# Side-chain replacements in a nanobody against a HigA antidote protein

The target was the HigA-family addiction module antidote protein of Synechococcus lacustris.

Target sequence: MLLDAAGCLNDRSTTVITSRPPISPGEVLKEEFLDPLGINTYRLCKDTGLRATQVGEIIRGKRAITDETDALLCRYLGLSRGFWRRMQVGYDSRRKDRDLQRLEARVIPFKELLQQECQASERAGC

Starting nanobody, numbered sequentially along the chain: QVQLVESGGGLVQAGGSLRLSCAASGSISNIARLGWYRQAPGKQRELVAAIHLEVFPAYADSVKGRFTISRDNAKNTVYLQMNSLKPGDTAVYYCNLKGIEGYEYKEYWGQGTQVTVSS

Predicted starting complex, target first:
């Protein structure tokens, strides 16, 4: 099975993913990978070439994981390319949903514009 | 969607052995951690053993040296070999998987298998 939307419903665990801040990819990196494997920040930076400030900001959720960082982390940890980028996209989307909804409201779907234009032409004798 | 099916639980005398199996359906390339938790009556669920990144086992201190976790990638199955069992190991054992589905990091649980160790 690959990922699909059905698993997003989370059977009984749906109780409150939305009632707390979204979990950042950096938090997952630290809690689910680095800590259990005994990889401290120094070793991560040494082995991957990532800078300490960069890693620290990622872990704190203050810096997004880019394609380059994703590639390095995936190779280092044995994950498929895009693992971190997909998580980053989801995190960014959930965090900014209200702002994105505001932006979407500024745009009228093209289909609706065509219908409005067609109706106006009918009144004018299209 | 990931589905987890446990098997191998049962009743055993102290000092005995059991082998638990958990068959996982779905893509292993999206799995970050696969392993076993246990919950005794009246207690919180606790980690027993897990495999990180397909190859790195981790164990609770209480089971180190007695339990061995292993994985058969061809069968998408994780095993827990439990040796030198003690009455304190009595619990429901749950298979657990953490990984990515779509754009979300998710956790899945099996329904559990009972392990009972008699004195």
């Amino acid at each position: 099975m690959l990922l699909d939307a059905a698993g997003c419903l989370n059977d009984r665990s749906t109780t409150v993913i939305t009632s707390r801040p979204p979990i950042s990819p950096g938090e997952v990196l630290k809690e689910e990978f680095l800590d259990p494997l005994g990889i401290n920040t120094y070793r991560l930076c040494k082995d991957t070439g990532l800078r300490a400030t960069q890693v620290g900001e990622i872990i704190r959720g203050k810096r997004a994981i880019t394609d380059e960082t994703d590639a390095l982390l995936c190779r280092y940890l044995g994950l498929s390319r895009g693992f971190w980028r997909r998580m980053q996209v989801g995190y960014d989307s959930r965090r900014k949903d209200r702002d994105l909804q505001r932006l979407e409201a500024r745009v009228i779907p093209f289909k609706e514009l065509l219908q409005q234009e067609c109706q106006a032409s009918e009144r004018a004798g299209c | 969607q990931v589905q987890l099916v446990e098997s191998g639980g049962g009743l055993v005398q102290a000092g005995g052995s059991l082998r638990l199996s958990c068959a996982a359906s779905g893509s292993i390339s999206n799995i970050a951690r696969l392993g076993w938790y246990r919950q005794a009556p009246g207690k919180q669920r606790e980690l027993v053993a897990a495999i990180h990144l397909e190859v790195f086992p981790a164990y609770a201190d209480s089971v180190k040296g007695r339990f061995t976790i292993s994985r058969d990638n061809a069968k998408n199955t994780v095993y827990l070999q439990m040796n030198s069992l003690k009455p304190g190991d009595t619990a429901v054992y749950y298979c657990n998987l953490k990984g990515i589905e779509g754009y979300e990091y998710k956790e899945y649980w099996g329904q559990g298998t009972q392990v009972t160790v008699s004195s």

All structures and binding effects were computed rather than measured, and may be mistaken.

1. The first candidate carried H52I in CDR2, where the histidine lay against target P36 and L37. Predicted binding was about the same as for the starting design, which remained the reference. Isoleucine reached the same residues in a shifted pose, suggesting that this nonpolar contact did not require the imidazole ring.

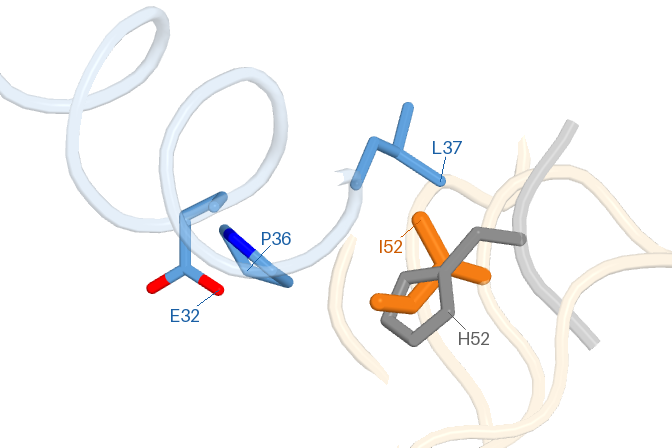
H52I near target E32, P36 and L37, with the old side chain gray, the new one orange and target residues blue. Dashes in these pictures mark polar contacts in a single prediction; only those that persist from model to model count as bonds in the text.

2. S27R altered a CDR1 serine with no lasting target contact, and G102S a CDR3 glycine that grazed target R86. The pair was predicted to impair binding. No reliable pose emerged, so the cost could not be traced to either replacement.

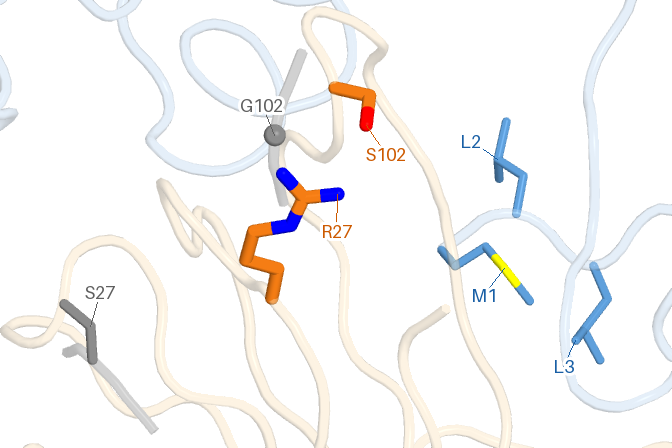
G102S and S27R, with target M1, L2 and L3.

3. S27L placed leucine at the same noncontacting CDR1 position. The candidate was level with the reference by the score and was not retained. Although the pose moved, leucine also found no steady partner, which probably explained the indifference.

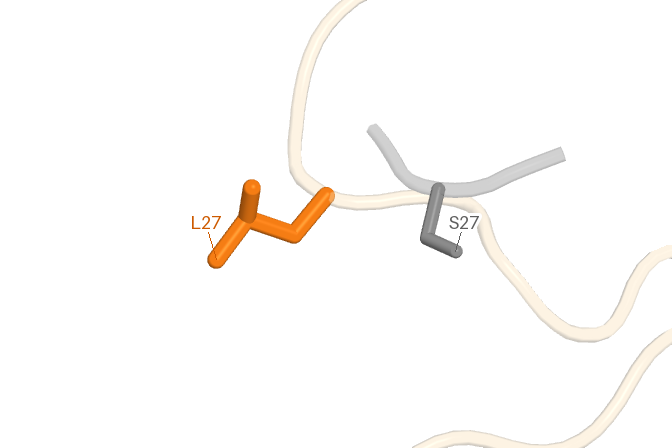
S27L, with the old binder overlaid on the new pose.

4. E101Y exchanged a CDR3 glutamate, which had no consistent target contact, for tyrosine. Binding was predicted to be essentially unchanged, and the reference stood. The ring gained no stable contact, and binder H52 left target L37 as the pose shifted. The charge at position 101 appeared dispensable.

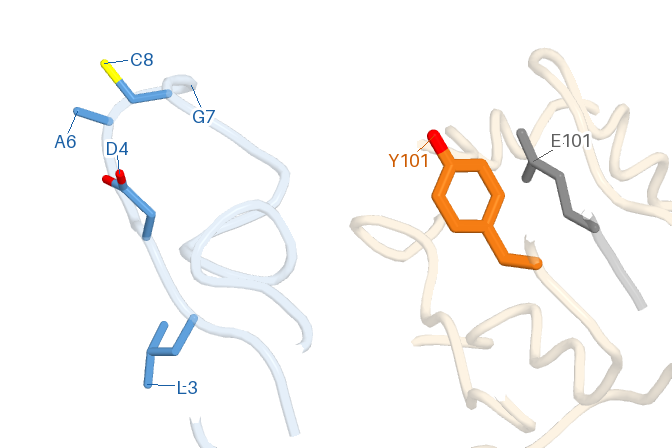
E101Y, with target L3, D4, A6, G7 and C8.

5. G102P replaced the glycine near target R86, while Y105R replaced a tyrosine resting against target V28, E32 and M87. Together they were predicted to destabilize the complex severely, and the binder could not be placed with confidence. Loss of the ring from a partly nonpolar patch was a plausible cause, but proline might also have distorted CDR3.

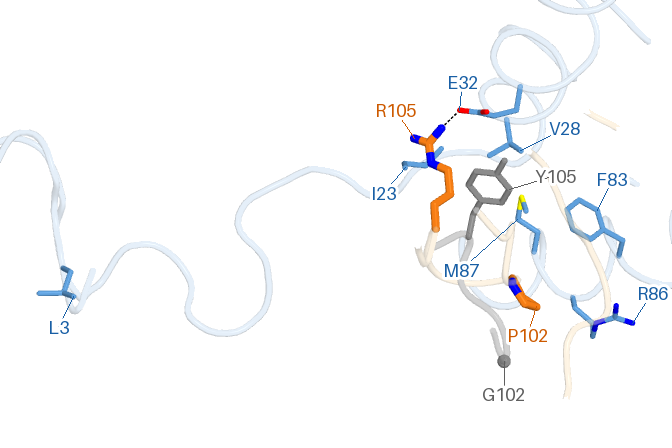
Y105R and G102P, with target residues including V28, E32, R86 and M87.

6. I100W enlarged the residue lying against target F83 and M87, and E104R reversed the charge that paired with target R94. This candidate was expected to be a much weaker binder. Without a dependable pose, crowding by tryptophan and repulsion between the arginines both remained possible explanations.

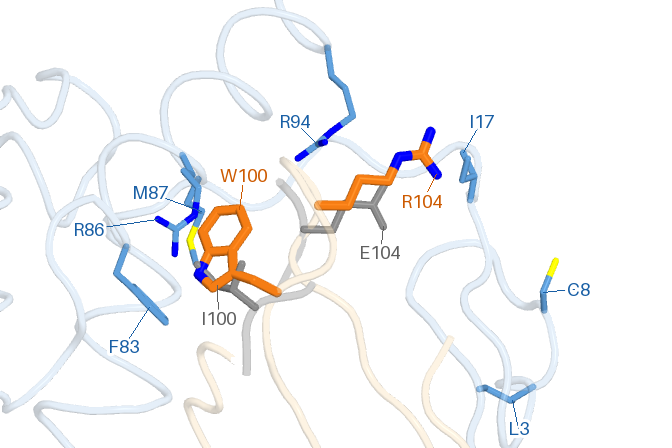
I100W and E104R, with target residues including F83, M87 and R94.

7. E104L, made alone, substituted leucine for the glutamate salt-bridged to target R94. The replacement was predicted to impair binding and left the pose uncertain. Since leucine cannot form an ion pair, the result suggested that the bridge helped to anchor CDR3.

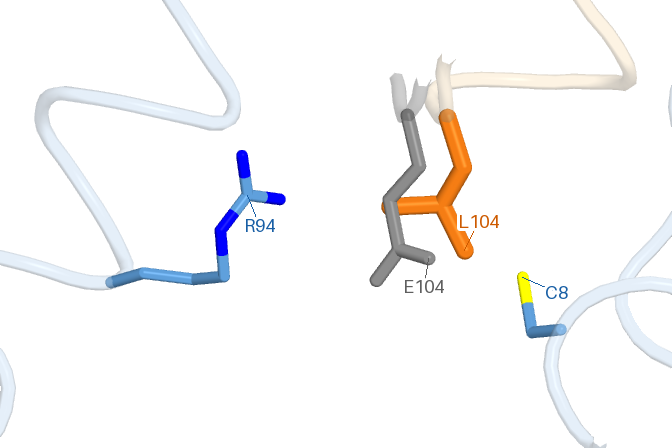
E104L overlaid on the earlier pose, with target C8 and R94.

8. S27N, K98R and Y105L were combined. Binder S27 had no steady partner, K98 formed a salt bridge with target E32, and Y105 contacted target V28, E32 and M87. The candidate was far inferior by the score and yielded no trustworthy pose. Arginine preserved the charge and leucine some nonpolar surface, so side-chain shape may have mattered, although no replacement was isolated.

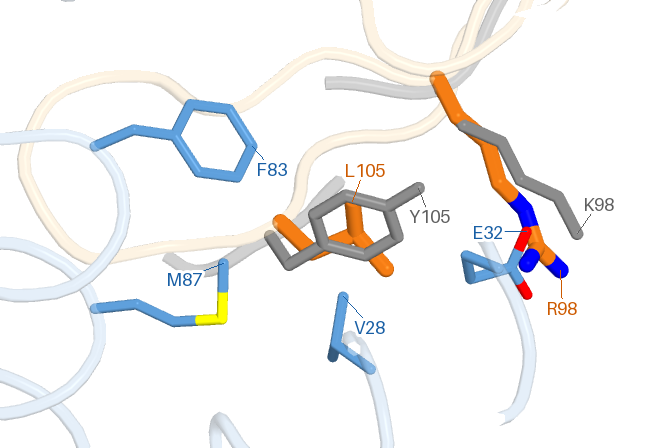
Y105L and K98R overlaid on the earlier pose, with target V28, E32, F83 and M87.

9. In CDR1, N30D changed an asparagine that brushed target F83 and R86, and L34M a leucine without regular target contact. The pair was predicted to stabilize the complex and became the reference. In a shifted pose, binder D30 formed a salt bridge with target R86, whereas M34 still had no steady partner. The new charge pair was the likelier explanation, though the replacements were not tested separately.

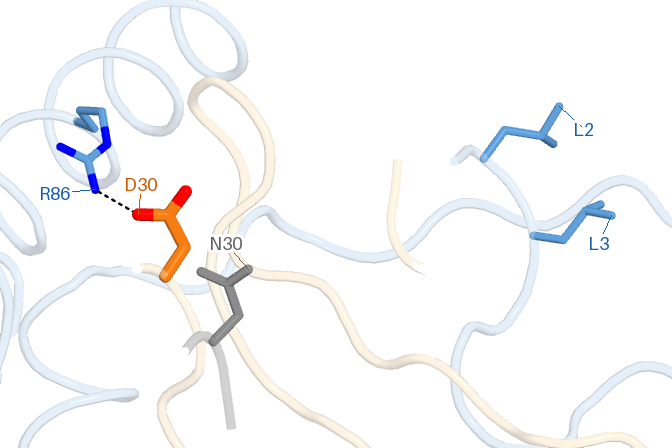
N30D, with target L2, L3 and R86.

10. F56G removed a CDR2 ring that leaned on target L37. The candidate was expected to be a stronger binder and was carried forward. Glycine only skimmed L37, but the binder resettled: its R33 hydrogen-bonded to the backbone of target E32, its H52 met target F33, and its E54 met target G78. Binder H52 and L53 lost target P36 and L77, respectively. Less bulk or greater backbone freedom may have permitted a better overall fit.

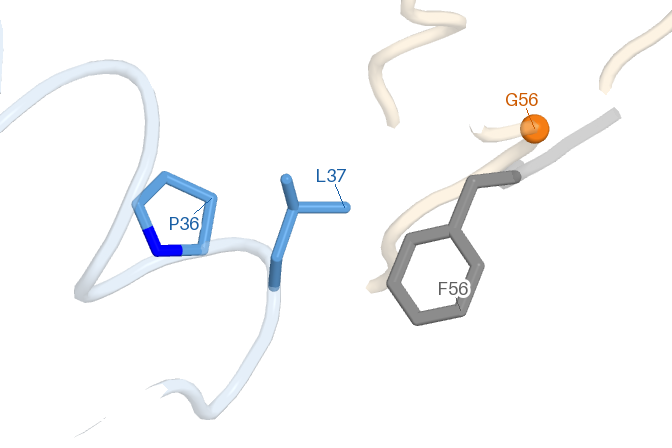
F56G, with target P36 and L37.

11. Y103G removed the CDR3 ring that lay across target R86 and V89. A large destabilization of the complex was predicted. The glycine backbone hydrogen-bonded to target R94 and the shifted pose offered some new packing, but binder A32 lost target F33, and binder R33 and H52 lost their hydrogen bonds to the backbone of target E32. The tyrosine probably both covered target surface and helped to orient the binder.

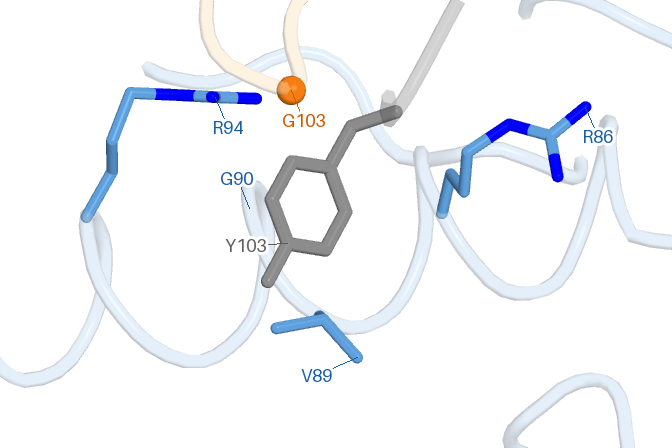
Y103G, with target R86, V89, G90 and R94.

12. H52I was paired with I100L. In the reference, H52 touched target F33 and L37 and hydrogen-bonded to the backbone of target E32, while I100 contacted target F83, R86 and M87. Superior by the score, this candidate became the reference. Both new side chains kept their packing partners. Binder R33 gained a salt bridge to target E32, to which positions 52 and 105 no longer hydrogen-bonded, and binder D30 reached target F83. A closer nonpolar fit was plausible, but H52I had been neutral only in a different background, so I100L could not take sole credit.

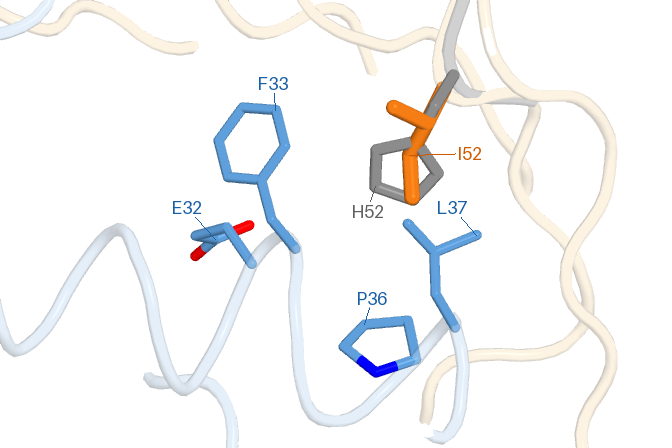
H52I, with the old binder overlaid on the new pose beside target E32, F33, P36 and L37.

13. A58K lengthened a CDR2 residue that touched target P36. No appreciable change in binding was predicted, and alanine was kept. Lysine hydrogen-bonded to the backbone of P36, and the altered pose brought binder L53 against target F33, L77 and L79. Contacts lost by binder A32, R33 and I52 may have offset these gains.

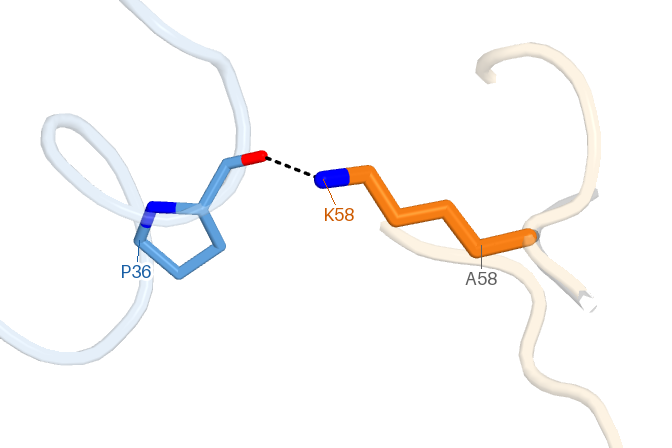
A58K, with the old binder overlaid on the new pose beside target P36.

14. L53G, E54D and P57L were introduced together in CDR2. Of the old residues, only E54 had a steady contact, with target G78. The combination was predicted to improve binding and was adopted as the reference. Binder D54 kept that contact and formed a backbone-to-backbone hydrogen bond with target L77, while G53 and L57 touched the target only lightly. As the pose moved, binder I52 gained target P36, and binder V55 lost target L37 and L77. A more pliable loop may have allowed the backbones to meet, though individual contributions were unresolved.

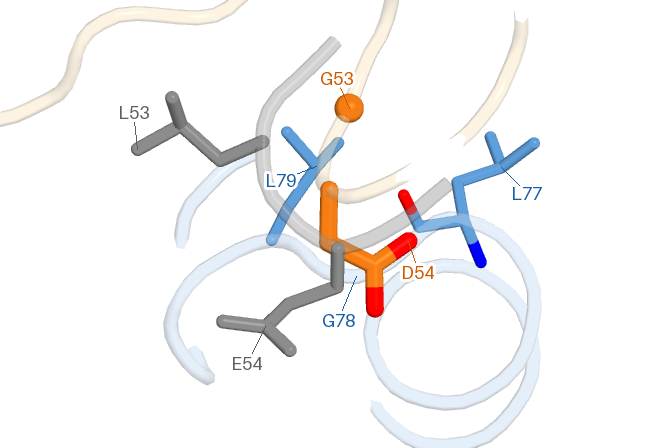
E54D and L53G, with target L77, G78 and L79.

15. A32L enlarged an alanine seated against target F33 and F83, while G56N and L57I changed residues in light contact with target L37. A much weaker binder was expected. L32 and I57 kept their predecessors' partners, and N56 contacted target L37 and hydrogen-bonded to the backbone of target L77. The backbone bond of binder D54 moved from target L77 to G78, and binder Y105 lost packing against target E32 and F83. Added bulk at position 32 or 56 may have pushed the binder out of register.

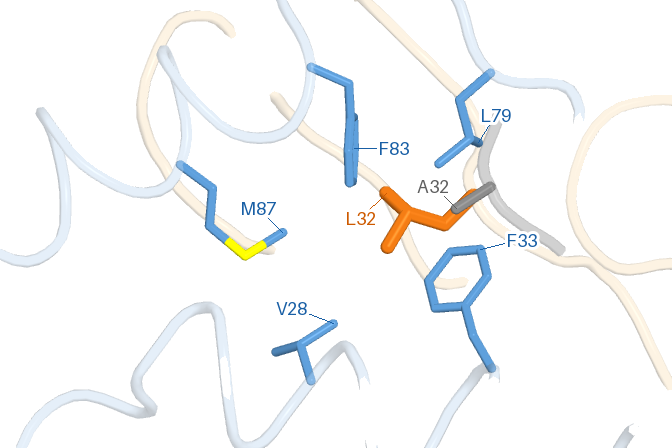
A32L, with target V28, F33, L79, F83 and M87.

16. Y105K replaced the tyrosine contacting target V28, E32, F83 and M87, and E107K a glutamate with no persistent partner. These replacements were predicted to impair binding greatly. In a shifted pose, K105 touched target I23 and formed salt bridges with target E31 and E32, and K107 reached target T14, but binder A32, R33 and A58 lost contacts. The new ion pairs apparently could not compensate for the missing aromatic packing and the displacement.

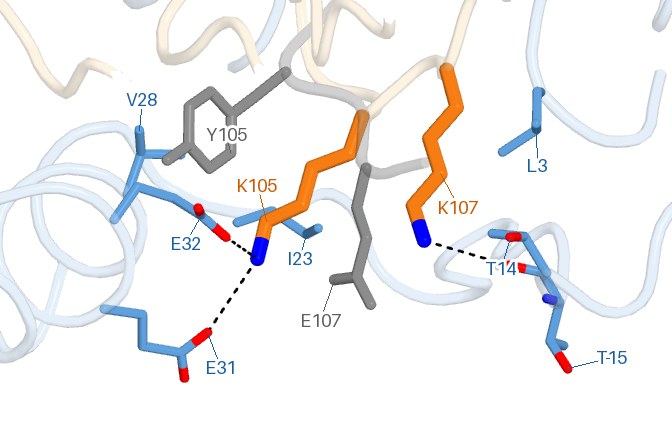
Y105K and E107K, with target residues including T14, I23, V28, E31 and E32.

The best design was candidate 14, which carried N30D, L34M, H52I, L53G, E54D, F56G, P57L and I100L. It was far superior to the starting design by the score, and its interface was modelled with confidence.

Final sequence: QVQLVESGGGLVQAGGSLRLSCAASGSISDIARMGWYRQAPGKQRELVAAIIGDVGLAYADSVKGRFTISRDNAKNTVYLQMNSLKPGDTAVYYCNLKGLEGYEYKEYWGQGTQVTVSS

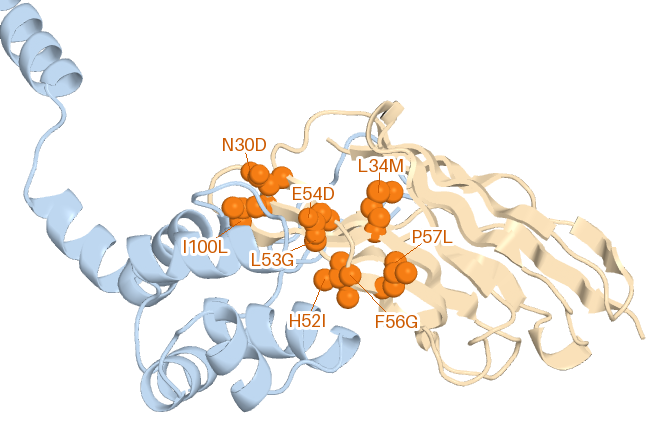
The final complex, with the target pale blue, the binder pale orange and side chains that differ from the start as orange spheres.

Overall, the predictions favored a nonpolar core bordered by complementary charges. The core used a small residue at binder position 32 against target F33 and F83, an aliphatic residue at 52 against target F33, P36 and L37, and another at 100 against target F83, R86 and M87. Tyrosine was favored at 103, over target R86 and V89, and at 105, over target V28, E32, F83 and M87. Acidic binder residues at 30 and 104 paired with target R86 and R94, respectively, and basic ones at 33 and 98 with target E32. In CDR2, glycines at 53 and 56 accompanied a backbone hydrogen bond from D54 to target L77.

The predictions disfavored removing the binder's ring at 103 or its acid at 104. On evidence from combined replacements only, they also argued against replacing Y105 or adding bulk at 32, 56 or 100. Single replacements at the noncontacting positions 27 and 101 offered no predicted gain, and new polar bonds did not ensure one when established contacts were lost.